The surface covered by this binder was a patch of short helices and loops on the 26 kDa cytochrome c3 of Desulfomicrobium norvegicum. It was rich in lysines and arginines, which offer both charged tips for salt bridges and long hydrocarbon stems for packing.

The target sequence was: ETFEIPESVTMSPKQFEGYTPKKGDVTFNHASHMDIACQQCHHTVPDTYTIESCMTEGCHDNIKERTEISSVYRTFHTTKDSEKSCVGCHRELKRQGPSDAPLACNSCHVQ

The starting minibinder, 89 residues long, was: QSLMFFIEIYDKLKEARRLLREGKEKEAEKVLGEISRELANALGNSDNEYARQLARDFGEFMSQSDDAEDKLDAVEFYLELLVRVAAEQ

The predicted pose of the binder on its target:
Amino acid sequence: ETFEIPESVTMSPKQFEGYTPKKGDVTFNHASHMDIACQQCHHTVPDTYTIESCMTEGCHDNIKERTEISSVYRTFHTTKDSEKSCVGCHRELKRQGPSDAPLACNSCHVQ
Amino acid sequence: QSLMFFIEIYDKLKEARRLLREGKEKEAEKVLGEISRELANALGNSDNEYARQLARDFGEFMSQSDDAEDKLDAVEFYLELLVRVAAEQ
């Protein structure tokens, strides 16, 4: 694995034409997640041999539903133990003790 | 925080979830507001600095969220954290 890993990535549903988000973009920092195996987040790599956006068409591209597996909202905010998300993982860290991982909406979303 | 405080909060949490499942969002939000104030006060009045930081985090989340199910999940989560902090005392 010799490809470059971007230090930060802006995540925005603005890529979905006609959609007006209620909250700002999220800037994701890979450097603060270097201790996590890539496939924990990029779960299709073993099957596709590529790194793709979570919001790639045909994947998590549903902006109309909050509860479907294809939902953009659920992908990043699910708290179900059997699923991986930003919120779910950050909550688990808080259960283990003090953590700097953000949980408030505006701590992740740009104001 | 007494054992009765935790029992009462869990009972109210169950009631709020039931109301949401019955489509009674207005009633559920009222119960949620009562729980939120009580939990925020318990966290904020704790002798534990981590618990006081949790009170700020909880307040920010509850003020910023627009979904009742997410708010209830957060209440359950922060209540669990308060229990863990209390158990370490």

The binder's third helix lay along target Lys94, Gly97, Pro98, Cys105 and Asn106, while its fourth faced target Arg66, Tyr73, Arg91, Lys94 and Arg95. Every structure, and the effect of every mutation, came from computational prediction rather than measurement.

The first variant combined Y50H, F61Y and D66K. In the third helix, binder Tyr50 had hydrogen-bonded to the backbone of target Lys94 and Gly97 and rested on Gly97 and Pro98, while binder Phe61 touched target Cys105. In the following loop, Asp66 had paired with target Lys22. With these mutations, the complex was predicted to form less readily than with the starting design. The binder shifted, and although His50 and Tyr61 still reached the target, Lys66 found no steady partner and binder Asp57 lost its salt bridge to target Lys94. Reversing a charge beside a lysine may have hurt, but that change was not isolated.

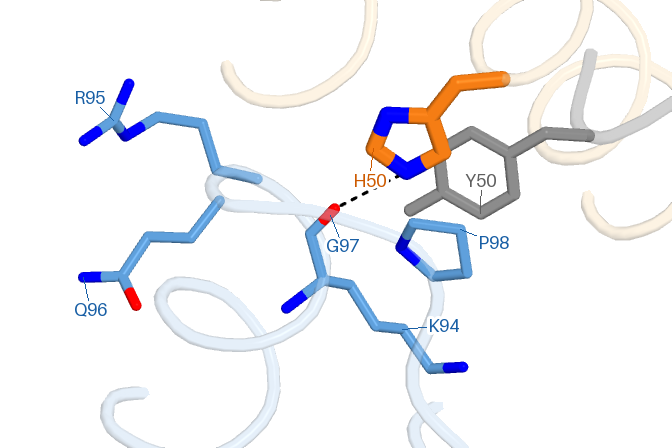
Y50H is shown with target Lys94 through Pro98, the old side chain in gray, the new one in orange and target residues in blue. The close-ups each come from a single predicted structure, whose polar contacts are dashed; some don't hold up in repeat predictions, and the text doesn't count them.

Y50R changed only that tyrosine, removing its ring from target Gly97 and Pro98. In the model, the variant bound about as well as the starting design. Arg50 kept the same backbone hydrogen bonds and packing, which suggested that a long side chain could stand in for the ring.

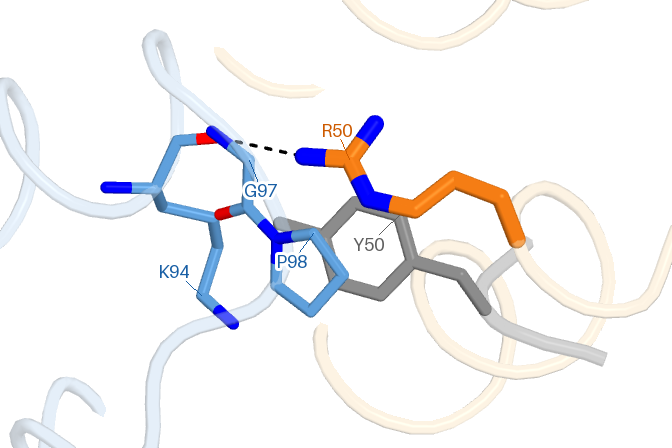
Y50R is shown with target Lys94, Gly97 and Pro98.

Next came Q64E with D70F. Binder Gln64, ending the third helix, had nestled against target Cys105 and Asn106 and hydrogen-bonded to their backbone, while its own backbone bonded to target Lys23. Binder Asp70, in the fourth helix, had made a salt bridge to target Arg66 and a hydrogen bond to Tyr73. With both replaced, the modelled complex seemed far more loosely bound. No reliable arrangement emerged, so the loss of either set of polar contacts could have been responsible.

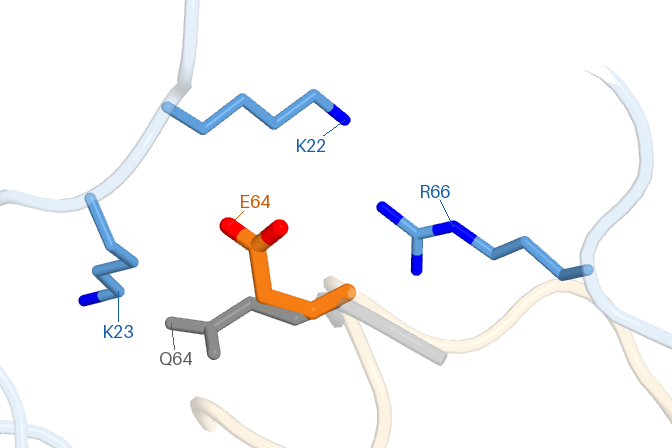
Q64E is shown with target Lys22, Lys23 and Arg66, the old binder overlaid on the new pose.

Another variant joined Q53E, D70E and A74S. Binder Gln53, in the third helix, had no steady partner, Asp70 held target Arg66 and Tyr73, and binder Ala74 grazed target Arg91. Carrying these mutations, the predicted complex appeared more stable than the starting one, and the variant became the running best. Glu70 kept the aspartate's contacts, Glu53 brushed target Pro98, Ser74 still only grazed Arg91, and binder Glu80 gained packing against target Arg95. Glutamate's longer reach or the extra negative charge may have suited this basic surface.

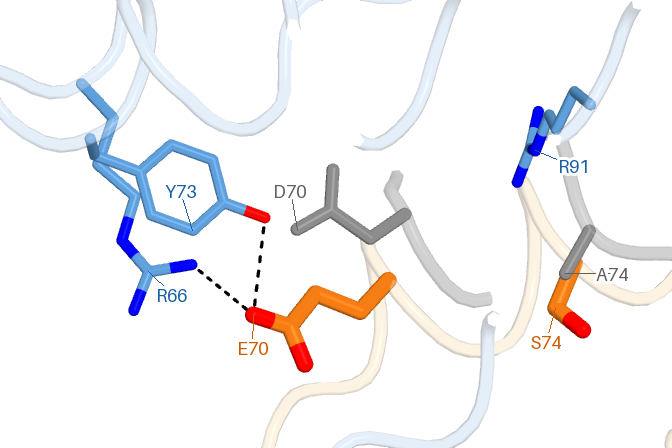
D70E and A74S are shown with target Arg66, Tyr73 and Arg91.

On that background, E70D shortened the acid facing target Arg66 and Tyr73, while R84E replaced a fourth-helix arginine that had leaned on target Arg95 despite their like charges. Against the running best, the pair lowered predicted affinity. Asp70 kept its polar bonds but no longer packed against Tyr73, and Glu84 hardly reached Arg95. Lost packing at either site may have outweighed the relief of repulsion.

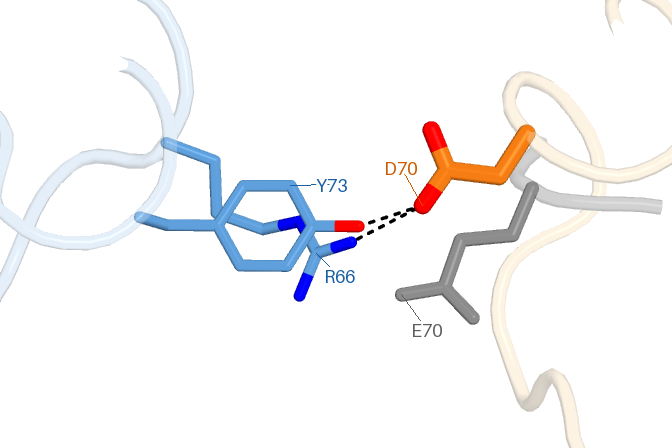
E70D is shown with target Arg66 and Tyr73.

F77Y added a hydroxyl to a fourth-helix ring that had sat among target Arg91, Lys94, Arg95 and Leu103. Recognition of the target was expected to deteriorate. Tyr77 gained a hydrogen bond to the backbone of Arg91 but lost its packing on Lys94. A niche lined by leucine and hydrocarbon stems probably accommodated the plain ring better, since a polar group is costly to bury.

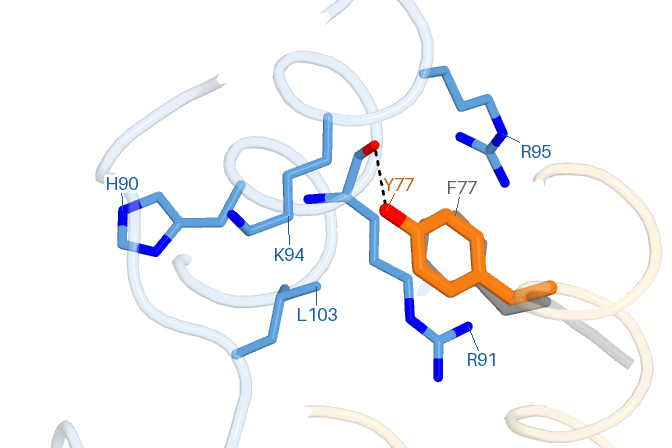
F77Y is shown with target His90, Arg91, Lys94, Arg95 and Leu103.

Q64V and E70R replaced the glutamine bonded to target Cys105 and Asn106 and the glutamate paired with target Arg66. Once the binder carried both, its complex was predicted to form far less readily. The binder could not be placed with confidence. Valine's side chain cannot hydrogen-bond, and arginine would have faced another arginine, so either mutation was a plausible cause.

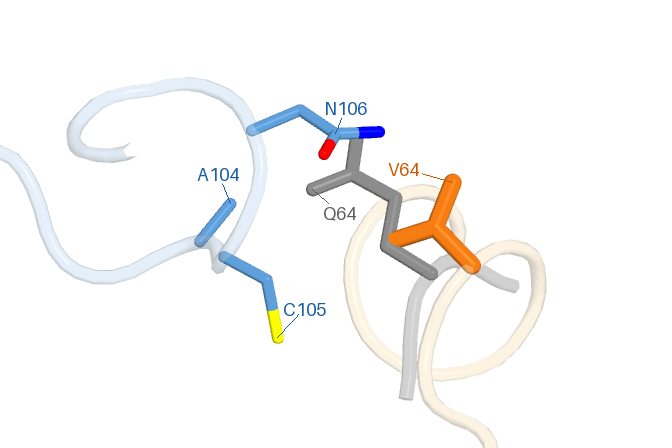
Q64V is shown with target Ala104, Cys105 and Asn106.

Y50N, E53F and S65E arrived together. Binder Tyr50 had covered target Gly97 and Pro98, while binder Glu53 and the loop residue Ser65 had only brushed target Pro98 and Cys105, respectively. This variant was computed to bind far worse than the running best. Its position on the target was too uncertain for contacts to explain why.

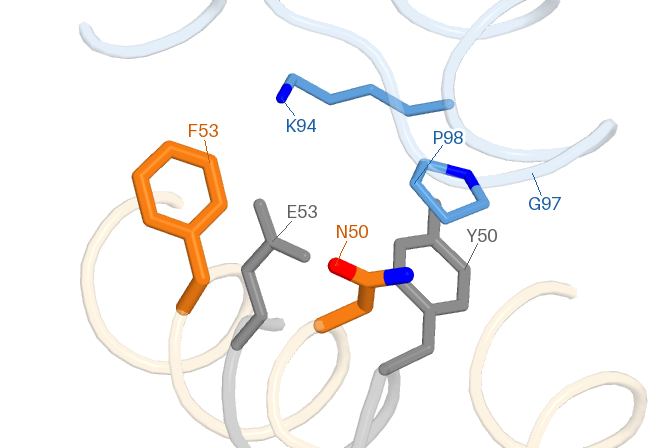
Y50N and E53F are shown with target Lys94, Gly97 and Pro98.

Y50R then returned on the newer background, again replacing the ring over target Gly97 and Pro98. The modelled complex seemed about as tightly bound as the running best. Arg50 touched Gly97 and bonded to the backbone of target Lys94, though close to that lysine's positive charge. Binder Glu53 gained a salt bridge to Lys94 while binder Glu80 lost its own to target Arg95, so gains and losses may have cancelled.

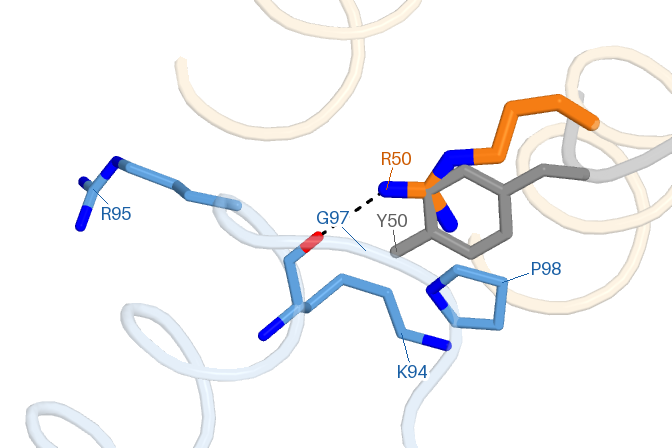
Y50R is shown with target Lys94, Arg95, Gly97 and Pro98.

E53V and D67Q removed two binder acids, one grazing target Pro98 and the other reaching from the loop to a salt bridge with target Arg66. Carrying both, the predicted complex appeared about as stable as the running best. Val53 made no lasting contact, and Gln67 hydrogen-bonded to Arg66. Neither charge seemed essential, perhaps because binder Glu70 still paired with that arginine.

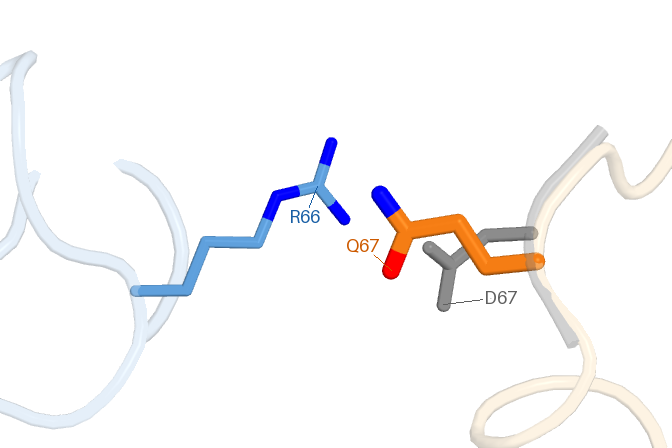
D67Q is shown with target Arg66.

Y50W put a larger ring where tyrosine had bonded to the backbone of target Lys94 and Gly97. Relative to the running best, it left computed affinity near baseline. Trp50 lost those hydrogen bonds but still lay against Gly97 and Pro98, suggesting that covering this loop mattered more than bonding to it.

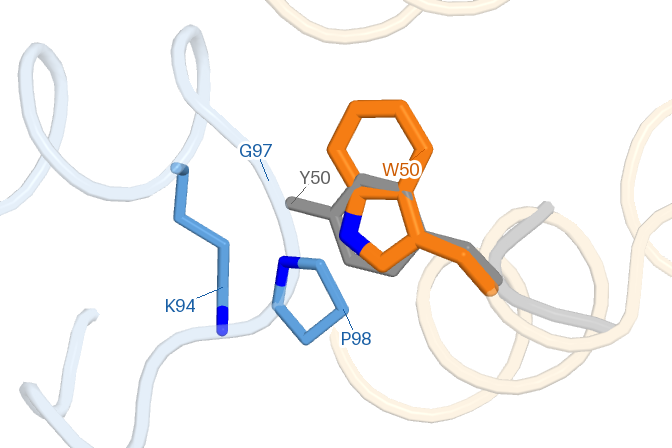
Y50W is shown with target Lys94, Gly97 and Pro98.

D11N, K71I and R84Q followed. Binder Asp11 and Lys71, in the first and fourth helices, had no steady target contact, whereas Arg84 lay against target Arg95. Recognition was predicted to continue essentially unaltered. Asn11 and Ile71 stayed unengaged, and Gln84 traded packing and repulsion for a hydrogen bond to the backbone of Arg95, possibly an even exchange.

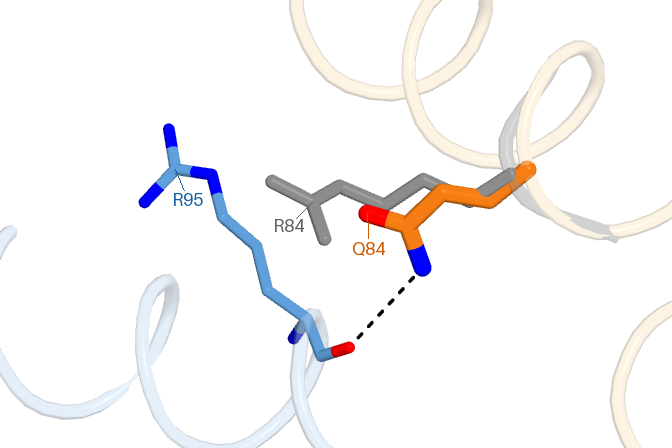
R84Q is shown with target Arg95.

Y50Q exchanged the ring on target Gly97 and Pro98 for a smaller, flexible amide. With this mutation, the modelled complex probably formed less readily. Gln50 touched only Pro98 and made no hydrogen bonds to the target backbone. Arginine and tryptophan had both stayed against Gly97, so glutamine may have covered too little of the loop.

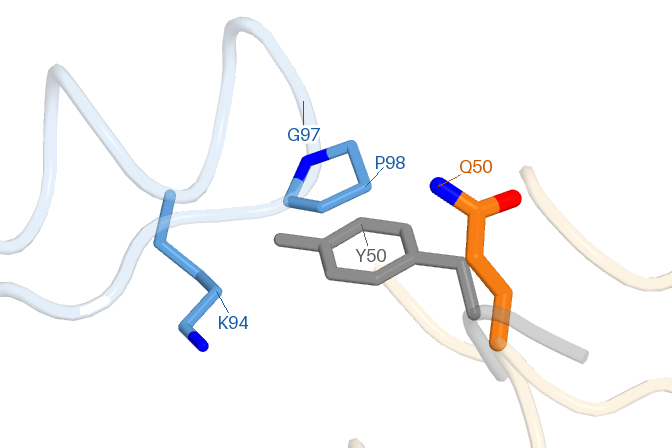
Y50Q is shown with target Lys94, Gly97 and Pro98.

N41E and E60K changed a second-helix asparagine with no steady target partner and a third-helix glutamate that skimmed target Ala104. The variant was predicted to bind about as well as the running best. Glu41 remained unengaged and Lys60 still only skimmed Ala104, so both sites were probably too peripheral to matter much.

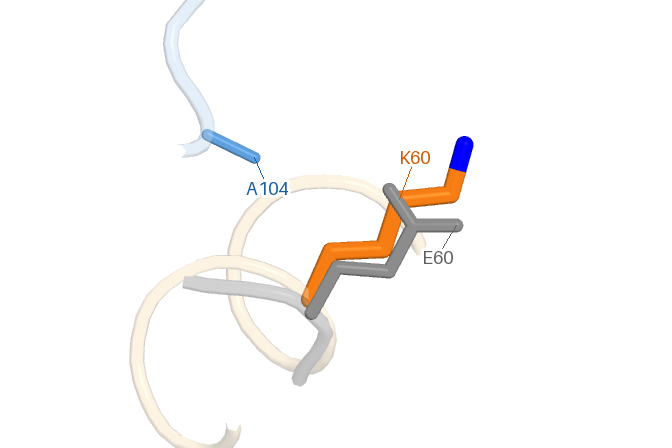
E60K is shown with target Ala104.

E53Q and E70D restored two starting residues, where binder Glu53 had brushed target Pro98 and binder Glu70 had held target Arg66 and Tyr73. The computed complex seemed more loosely bound. Asp70 made the same kinds of contact and Gln53 grazed target Asp100, so contacts offered little explanation. Because binder Ser74 remained, the result suggested that one or both glutamates had contributed to the earlier gain.

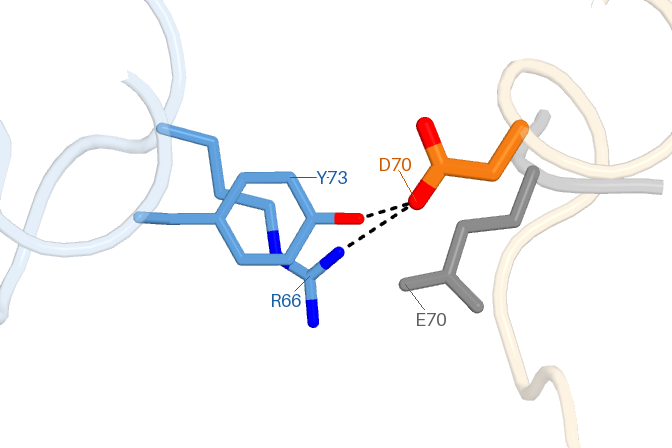
E70D is shown with target Arg66 and Tyr73.

E49A trimmed a third-helix glutamate that sat beside binder Tyr50 without steadily touching the target. Carrying it, the predicted complex appeared more stable, and this variant became the running best. Ala49 made no steady contact either, leaving the gain unexplained at the interface. Alanine favors helices and may have steadied this one.

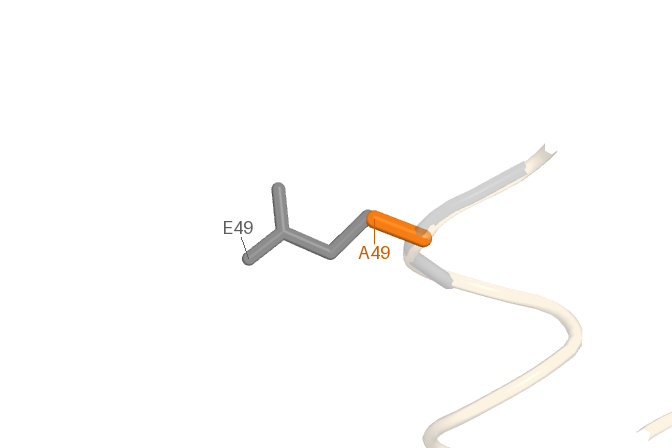
E49A is shown, with no target residue near enough to draw.

Q64R and D73E altered the glutamine against target Cys105 and Asn106 and a fourth-helix aspartate that formed a salt bridge with target Arg91. Compared with the running best, they sharply lowered predicted affinity, and no trustworthy placement remained. Every variant replacing binder Gln64 had fared this way, which hinted that its fit to the target backbone mattered, although another mutation always came with it.

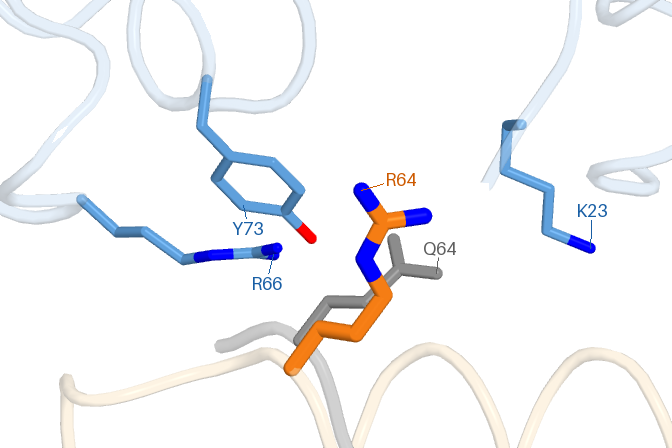
Q64R is shown with target Lys23, Arg66 and Tyr73, the old binder overlaid on the new pose.

L43F and F58M swapped hydrophobic residues in the second and third helices, neither in steady contact with the target. Recognition was expected to stay much the same. The new side chains also stayed off the target, and the binder presumably absorbed them with minor adjustments.

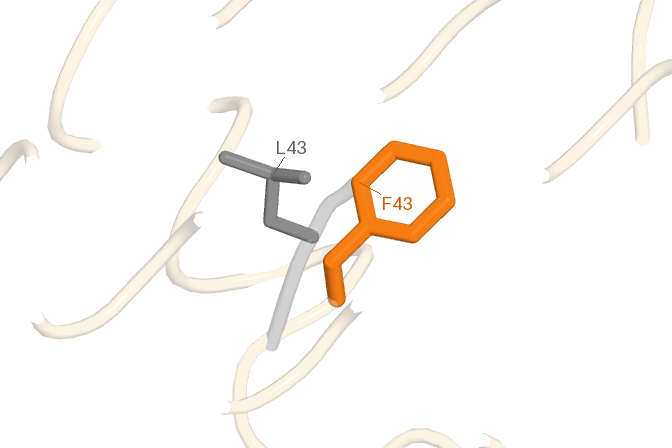
L43F is shown, with no target residue near enough to draw.

I7K and A68P changed a residue in the first helix and another at the start of the fourth, again without steady target contacts. With both, the complex was predicted to form slightly more readily, and they were kept. Neither new residue engaged the target, so contacts did not explain the gain. Proline can suit a helix's first turn, but its effect was not separated from the lysine's.

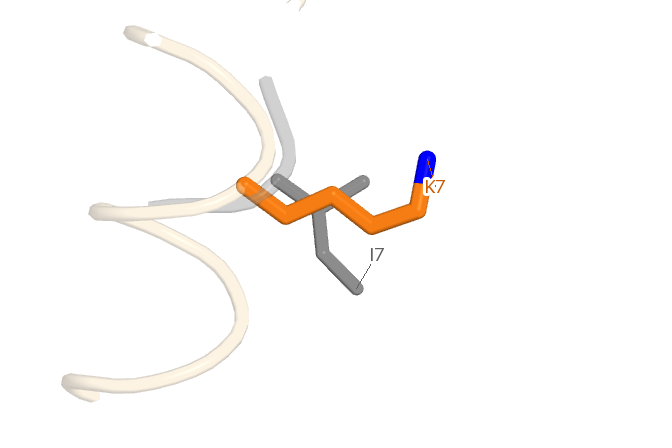
I7K is shown, with no target residue near enough to draw.

That variant was the best overall, carrying I7K, E49A, Q53E, A68P, D70E and A74S. It was predicted to bind far better than the starting design, with moderate confidence in the modelled interface.

Its sequence was: QSLMFFKEIYDKLKEARRLLREGKEKEAEKVLGEISRELANALGNSDNAYARELARDFGEFMSQSDDPEEKLDSVEFYLELLVRVAAEQ

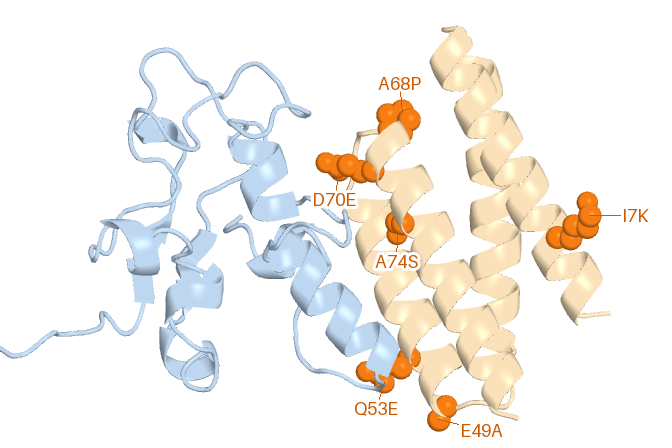
The whole final complex is shown with the target in pale blue, the binder in pale orange and the mutated side chains as orange spheres.

What the predictions favored was a binder that met this target's positive charges with acids: Asp57 for target Lys94, Asp67 and Glu70 for target Arg66, Asp73 for target Arg91, and Glu80 for target Arg95. Designs with glutamate at binder position 70 did better than those with aspartate, though that swap was never made alone, and position 67 tolerated an amide. Hydrophobic packing came from binder Phe77 and Leu81 against target Lys94 and Arg95, and from binder Phe61 against target Cys105. Binder position 50 appeared to need a large side chain, such as tyrosine, tryptophan or arginine, and position 64 a glutamine able to bond to the target backbone. Away from the contacts, alanine was preferred to glutamate at position 49.

The predictions argued against a hydroxyl on binder Phe77, and probably against a smaller side chain at position 50. On the evidence of combined mutations only, they also discouraged replacing Gln64, giving up the acid at position 70, or putting a positive charge at position 66, opposite target Lys22.